Designing a nanobody against an ATP-dependent RNA helicase

The target is an ATP-dependent RNA helicase from Pentapetalae, possibly one domain of it: MDSTDSLNPNRALTDTRFSDLKPPLSRPVLDALTQAGFHHCTPVQATTIPLLCGYKDVAVDAATGSGKTLAFVVPLVEILRRSSSPPKPLQVMGIIISPTRELSSQIYSVAQPFIATLSNFKSVLLVGGVDVKADLKRIEEEGANLLIGTPGRLFDIMERLDILDFRNLEVTDPIS

The starting nanobody, numbered sequentially along its chain: EVQLVESGGGLVQAGGSLRLSCVASGITAISKRMAWYRQPPGNERDWVATILSVNTYYADSVKGRFTVSRDNAKNTLYLQMNSLEPEDTATYYCWDIKNNIWGQGTLVTVSS

Predicted complex (target, then binder):
Amino acid sequence: MDSTDSLNPNRALTDTRFSDLKPPLSRPVLDALTQAGFHHCTPVQATTIPLLCGYKDVAVDAATGSGKTLAFVVPLVEILRRSSSPPKPLQVMGIIISPTRELSSQIYSVAQPFIATLSNFKSVLLVGGVDVKADLKRIEEEGANLLIGTPGRLFDIMERLDILDFRNLEVTDPIS
Amino acid sequence: EVQLVESGGGLVQAGGSLRLSCVASGITAISKRMAWYRQPPGNERDWVATILSVNTYYADSVKGRFTVSRDNAKNTLYLQMNSLEPEDTATYYCWDIKNNIWGQGTLVTVSS
Repeated sequence: MDSTDSLNPNRALTDTRFSDLKPPLSRPVLDALTQAGFHHCTPVQATTIPLLCGYKDVAVDAATGSGKTLAFVVPLVEILRRSSSPPKPLQVMGIIISPTRELSSQIYSVAQPFIATLSNFKSVLLVGGVDVKADLKRIEEEGANLLIGTPGRLFDIMERLDILDFRNLEVTDPIS
Repeated sequence: EVQLVESGGGLVQAGGSLRLSCVASGITAISKRMAWYRQPPGNERDWVATILSVNTYYADSVKGRFTVSRDNAKNTLYLQMNSLEPEDTATYYCWDIKNNIWGQGTLVTVSS
């Protein structure tokens, strides 16, 4: 049985600060967390962020609700930061897949301050509701390094744009 | 050289089933990120299903009827197609997303 702390009955936070996580988060991500008002991890963040930072998986399945968005976005951004150079404009370095347009849009919005810490890194929201040609044209003109969206539109776009490069989009075992 | 070869297509009556196979050669294991697409006659290629390691995703038109799976020991990706409809008529292709390699396609014709 999980007991609620009587001194902080509505607090979902632990005593673990983002700045105390091991391995350490990068300075730009810590600064983005501070600017957004995040200082202490929730239990799931404290457990999940260090674990996911040890992987190299850049294809995120965001099937759960948006309340856990930082637990996936923070390690994804840190994994993407490990690249030694900025990506080329059409080099897809990661994907986030979620089941609904509304959840995908929310993840996209929450992720922006953290994605902005990456140099010359362009994210694109792909959820449908507009003509697919508009998404294609935007990607061709502006680039796309992180795709966030629903499965149908995301995989449709990935196939239609032969110029997209997915060689850096793979799953690897965790770092031991 | 890495090659993907689809098989298992053919003529089937509506309501029937087929299992498509996509066999990879020239590598020790198929990529973790694989997909099935189909091209109906006279139309553009449409997404059918994707497998990313263990997670699977399906187009709305095939959910509940089609199942993508992988046998790593045989270097083979499968598409089990049940309750086939005439609208499923198409050439079916497998795609290795990382390596950007497509198979040659296998034709599925569903008659009413």

All structures and binding effects here, however plausible, are predicted rather than measured.

Q: What happens when the binder takes Leu52Phe and Tyr57Arg, both in CDR2?

A: The variant scores far below the starting design, which remains the parent sequence. Leu52 only grazes the target, whereas Tyr57 hydrogen-bonds to target Asp61 and rests against target Ile97, Pro151 and Phe155. Arginine may suit this largely nonpolar patch poorly, but the variant has no reliable modelled placement to confirm that.

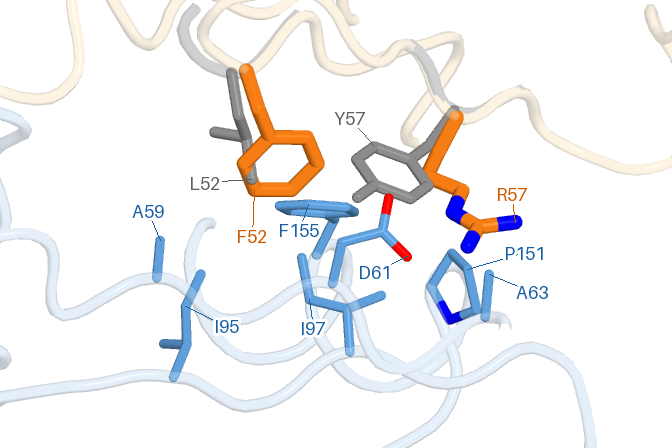
Leu52Phe and Tyr57Arg are overlaid near target Asp61, Ile97 and Phe155, with old side chains gray, new ones orange and target residues blue. Each close-up shows one of several predicted models, with close polar atoms joined by dashes; the text goes by what most predictions agree on, which may be fewer bonds.

Q: How do Thr50Ile and Tyr57Asp fare in the same loop?

A: They are predicted to destabilize the complex greatly and are dropped. Both original residues lie against target Phe155. The new contacts are uncertain, but aspartate removes an aromatic ring and would bring negative charge near target Asp61, a plausible source of repulsion.

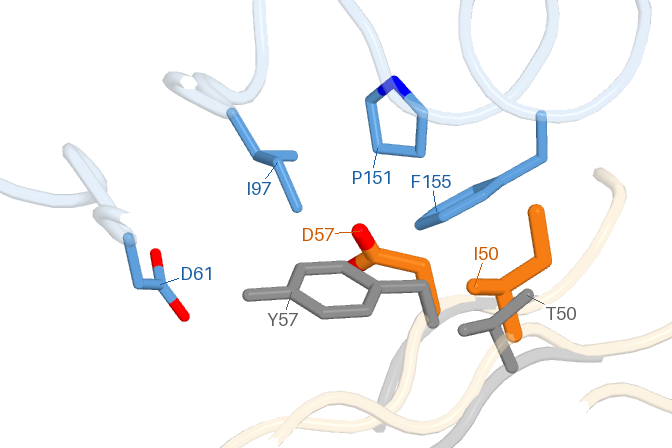
Thr50Ile and Tyr57Asp are superimposed beside target Asp61, Pro151 and Phe155.

Q: What if Tyr57Arg comes with Asn100Val in CDR3?

A: This pair is far inferior by the score, so the parent sequence stays. Asn100 only brushes target Asp162, making the loss of the well-connected Tyr57 the likelier cause, though the variant yields no dependable binding geometry.

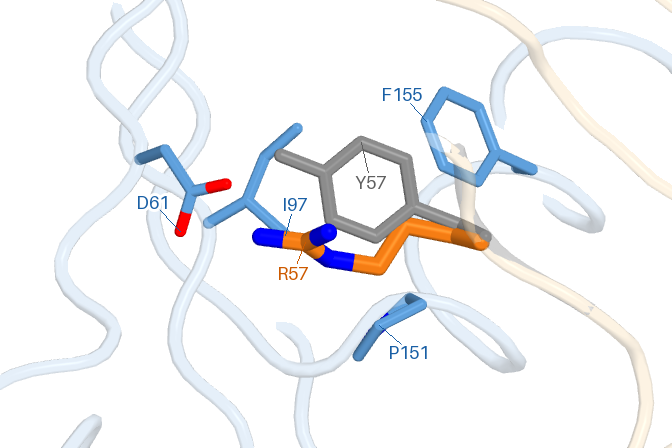
Tyr57Arg is overlaid among target Asp61, Ile97, Pro151 and Phe155.

Q: What follows from Lys32Gly in CDR1 together with Asn100Asp?

A: Predicted binding diminishes sharply, and neither is kept. Glycine removes the side chain that leans on target Val171, while aspartate would put a like charge near target Asp162. Either could matter, as the variant cannot be placed with confidence.

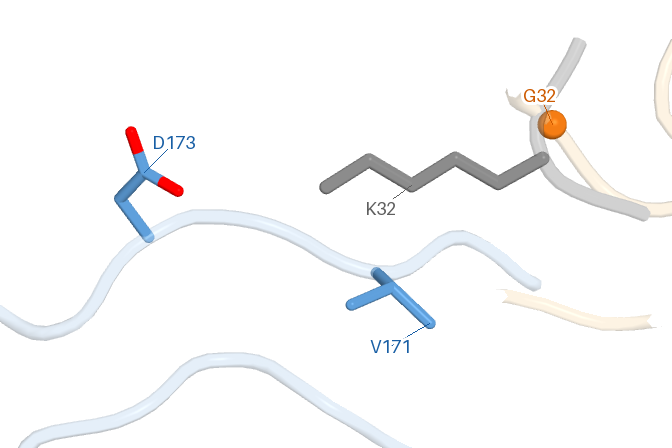
Lys32Gly is superimposed next to target Val171 and Asp173.

Q: How does the binder respond to Arg33Tyr in CDR1 with Tyr57Pro?

A: It scores far below the parent sequence, which stands. Arg33 hydrogen-bonds to the backbone of target Leu169 and lies against that residue and Val171. No trustworthy complex emerges, but proline cannot supply the hydroxyl or aromatic face of Tyr57 and may distort CDR2.

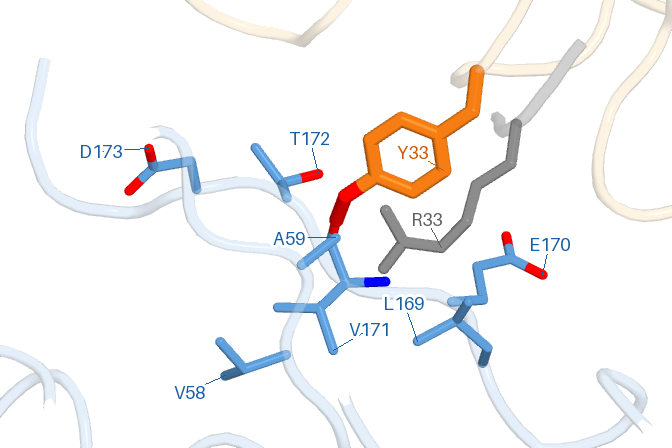
Arg33Tyr appears with target Leu169, Glu170 and Val171.

Q: What do Ser53Gly in CDR2 and Asn100Lys do?

A: They are predicted to boost binding greatly, and both enter the parent sequence. Where Asn100 made glancing contact, Lys100 forms a salt bridge with target Asp162, hydrogen-bonds to the backbones of Asp162 and Leu164, and lies against Asp162 and Phe166. Its long chain and terminal amine seem well matched to this target loop. Gly53 lightly touches target Val171, where serine had no consistent contact. The contacts point to lysine, although the two effects are not separated.

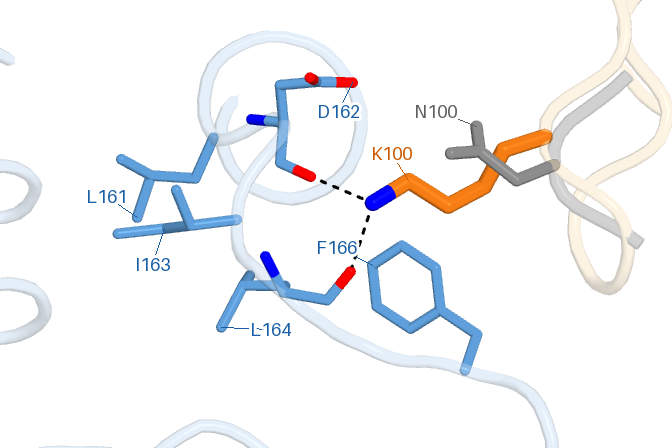
Asn100Lys is shown with target Asp162, Leu164 and Phe166.

Q: What comes of exchanging basic residues, with Arg33Lys and Lys100Arg?

A: The variant is inferior by the score and is set aside. Lys33 keeps the backbone bond to target Leu169 and adds one to Phe166. Arg100 still touches target Asp162 but bonds to the backbones of Met158 and Glu159, giving up lysine's hydrogen bonds, salt bridge and Phe166 contact. Positive charge alone therefore seems insufficient.

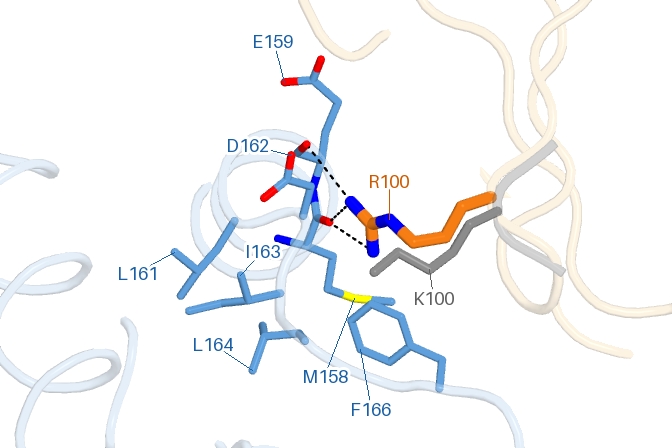
Lys100Arg is drawn with target Met158, Glu159, Asp162 and Leu164.

Q: Where does Arg33Pro lead when joined by Ile97Tyr in the binder's CDR3?

A: The pair is predicted to destabilize the complex severely and is discarded. Arg33 contacts target Leu169 and Val171, and binder Ile97 meets target Phe166. Proline might bend CDR1 and tyrosine might crowd the interface, but no reliable arrangement shows either.

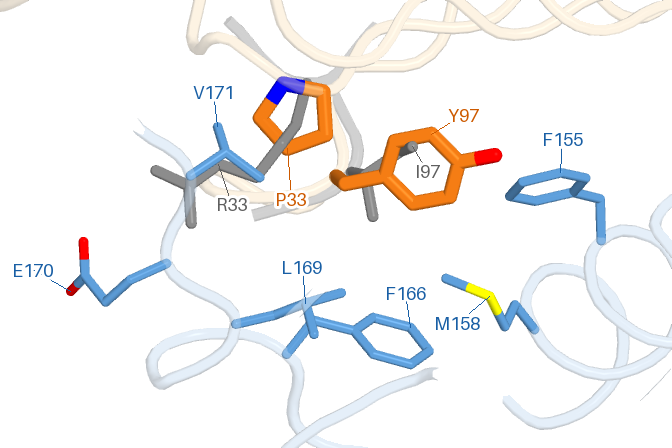
Arg33Pro and Ile97Tyr are overlaid near target Phe166, Leu169 and Val171.

Q: What about enlarging two CDR2 neighbours through Gly53Tyr and Val54Ile?

A: This variant scores below the parent sequence and is not retained. Tyr53 skims target Val171 just as glycine does, while position 54 shifts from target Pro174 to Asp173. Binder Leu52 gains contact with target Val171, but Lys100 loses its packing and salt bridge with target Asp162. The added bulk may shift how the nanobody sits.

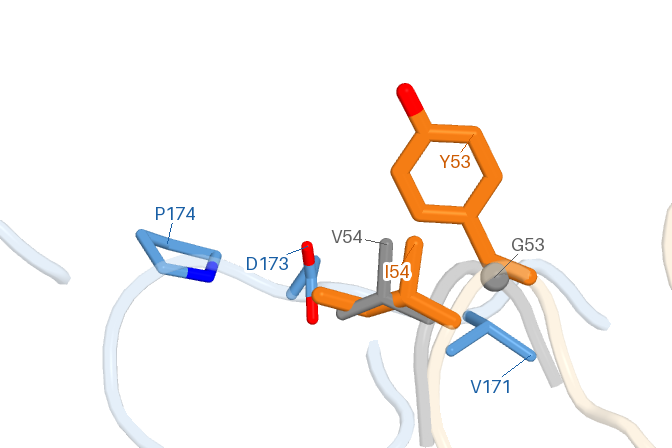
Gly53Tyr and Val54Ile appear beside target Val171, Asp173 and Pro174.

Q: How do Leu52Val and Lys100Asp compare with the parent sequence?

A: They are far inferior by the score, and neither carries forward. Valine shortens a side chain that now reaches target Phe155. Aspartate cannot donate lysine's hydrogen bonds and may repel target Asp162, though the variant's own contacts are unresolved.

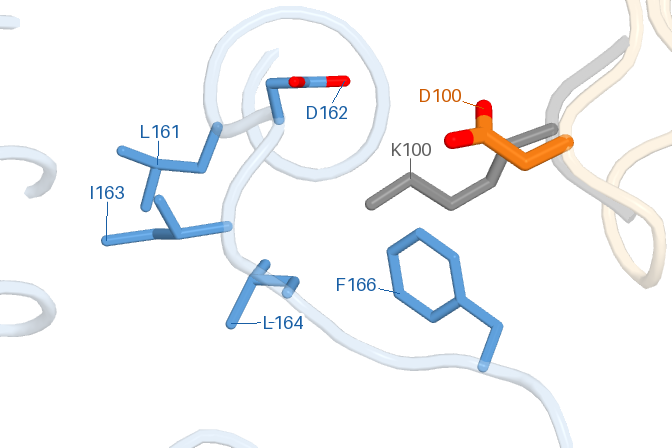
Lys100Asp is superimposed near target Asp162, Leu164 and Phe166.

Q: What is the effect of Lys32Arg with Leu52Glu?

A: Binding is predicted to diminish steeply, leaving the parent sequence in place. There, Lys32 rests on target Asp173 and Leu52 on target Phe155. Arginine preserves the charge, so glutamate beside a nonpolar surface is the more natural suspect, but there is no convincing complex to inspect.

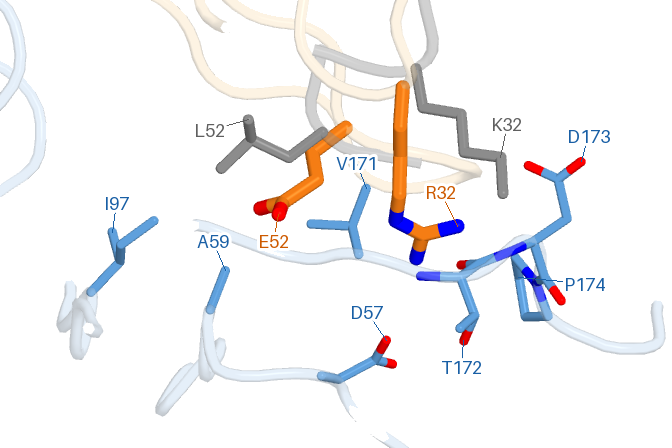
Lys32Arg and Leu52Glu are overlaid among target Ala59, Ile97, Val171 and Asp173.

Q: And Lys32Leu with Thr50Asp?

A: The variant scores far below the parent sequence and is dropped. Its placement is uncertain. Leucine removes a positive charge near target Asp173, and aspartate would press a charge against target Phe155, so both could contribute.

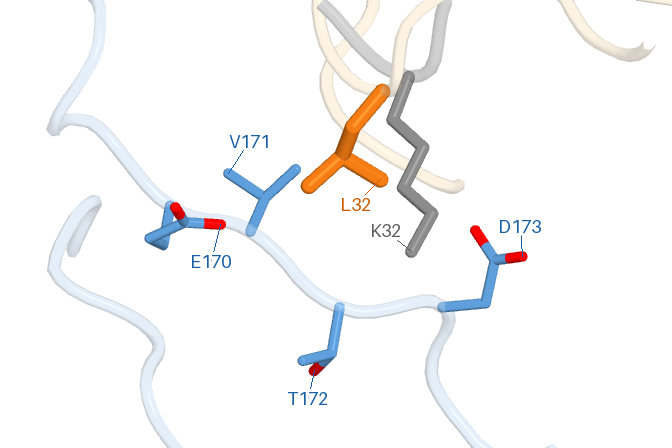
Lys32Leu is superimposed beside target Glu170, Val171 and Asp173.

Q: What happens with Thr50Ser and, in CDR3, Lys98Arg?

A: The score is essentially unchanged, and the parent sequence is kept. Serine maintains threonine's contact with target Phe155. Arg98 lies along target Arg167 as lysine does and adds a hydrogen bond to its backbone, with no evident net benefit for the pair.

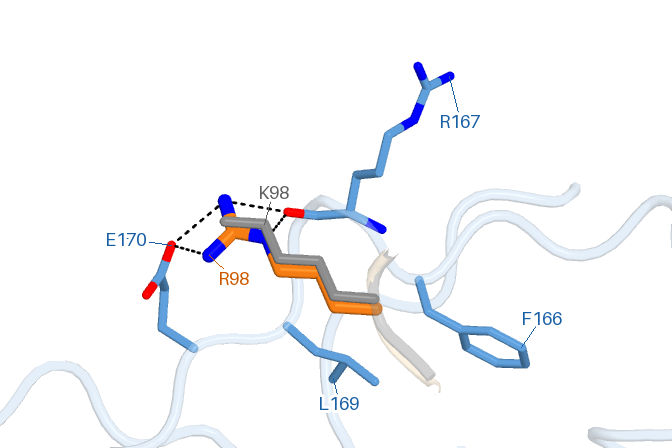
Lys98Arg is shown with target Phe166, Arg167 and Glu170.

Q: How do Trp95Lys and Ile97Trp play out in the binder's CDR3?

A: Together they are predicted to destabilize the complex greatly, so neither stays. Trp95 sits against target Met158 and Glu159, which Lys95 hardly reaches. Trp97 keeps the contact with target Phe166 and adds Met158 and Leu169, and binder Arg33 gains a bond to the Phe166 backbone. However, binder Arg45 loses its salt bridge to target Glu159, and Lys100 loses its bridge to target Asp162 and its Phe166 contact. The losses apparently outweigh the gains.

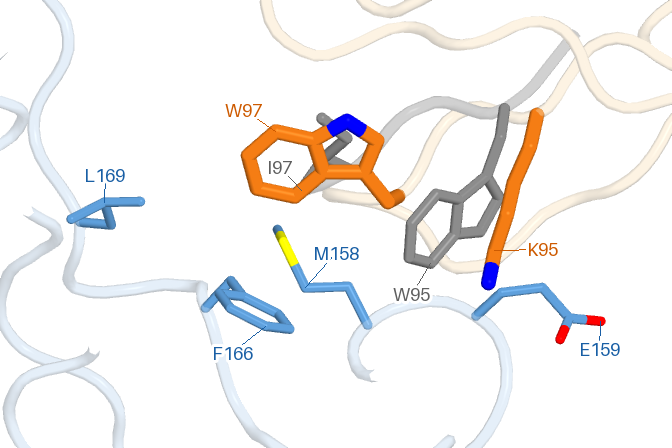
Trp95Lys and Ile97Trp are drawn with target Met158, Glu159, Phe166 and Leu169.

Q: What do two isoleucines, Thr50Ile and Tyr57Ile, bring to CDR2?

A: The result is far inferior by the score and is set aside, with no dependable bound arrangement. Both original residues touch target Phe155, and isoleucine cannot reproduce tyrosine's hydrogen bond to target Asp61. Nonpolar character may be insufficient at 57, or Ile50 may be too bulky.

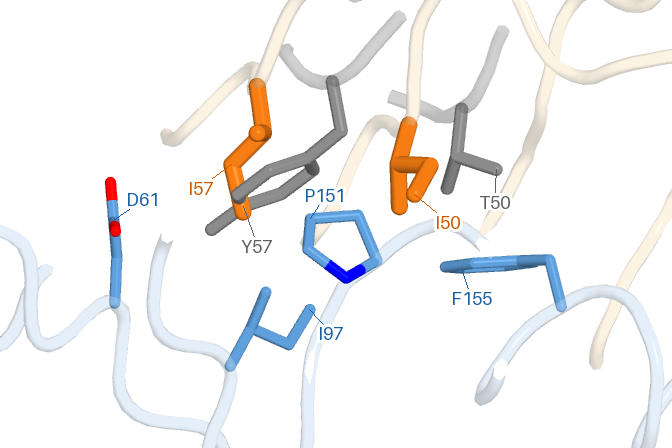
Thr50Ile and Tyr57Ile appear with target Asp61, Ile97, Pro151 and Phe155.

Q: What results from Arg33Ile with Asn99Asp in CDR3?

A: The variant is superior by the score and becomes the parent sequence. Ile33 gives up arginine's backbone hydrogen bond but stays against target Leu169 and Val171, fitting partners for a nonpolar side chain. Position 99 has no consistent target contact before or after. Binder Lys98 gains a bond to the backbone of target Leu169 and a salt bridge with Glu170, while Lys100 stops packing against target Asp162. Removing arginine may let Lys98 settle in, though Asp99 could also act indirectly.

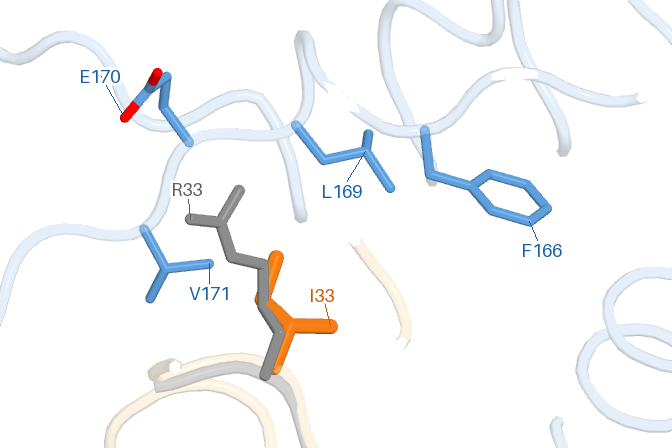
Arg33Ile is shown with target Leu169, Glu170 and Val171.

The best design overall carries Arg33Ile, Ser53Gly, Asn99Asp and Asn100Lys, scores far above the start and has a confidently predicted interface: EVQLVESGGGLVQAGGSLRLSCVASGITAISKIMAWYRQPPGNERDWVATILGVNTYYADSVKGRFTVSRDNAKNTLYLQMNSLEPEDTATYYCWDIKDKIWGQGTLVTVSS

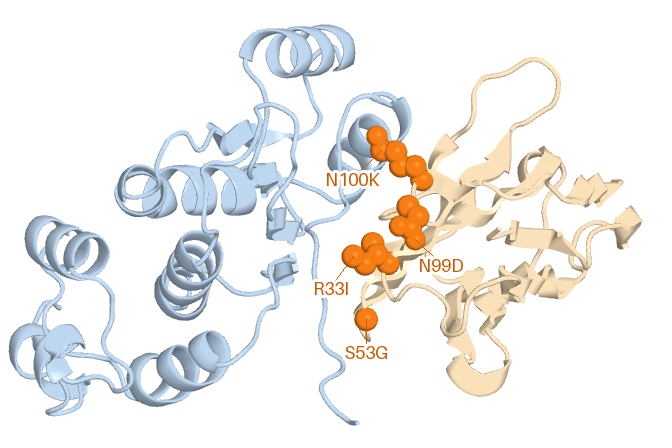
The whole final complex has the target pale blue, the binder pale orange and the side chains that differ from the start as orange spheres.

The predictions favor a binder that covers the target's helical surface with aromatic side chains. Binder Trp47 and Tyr57 meet target Pro151 and Phe155, with Tyr57 also bonding to Asp61, while binder Tyr37, Trp95 and Trp102 gather around target Glu159. A small, uncharged threonine or serine suits binder position 50.

Along the adjoining target loop, they favor lysines at binder positions 98 and 100 for backbone hydrogen bonds, with Lys98 and Lys32 pairing with target Glu170 and Asp173. Isoleucines at binder positions 33 and 97 cover target Leu169, Val171 and Phe166.

They disfavor replacing binder Tyr57 or Trp95, putting acidic residues at 50, 52 or 100, and adding bulk at 53, 54 or 97. Because every substitution comes paired with another, each of these preferences remains an inference.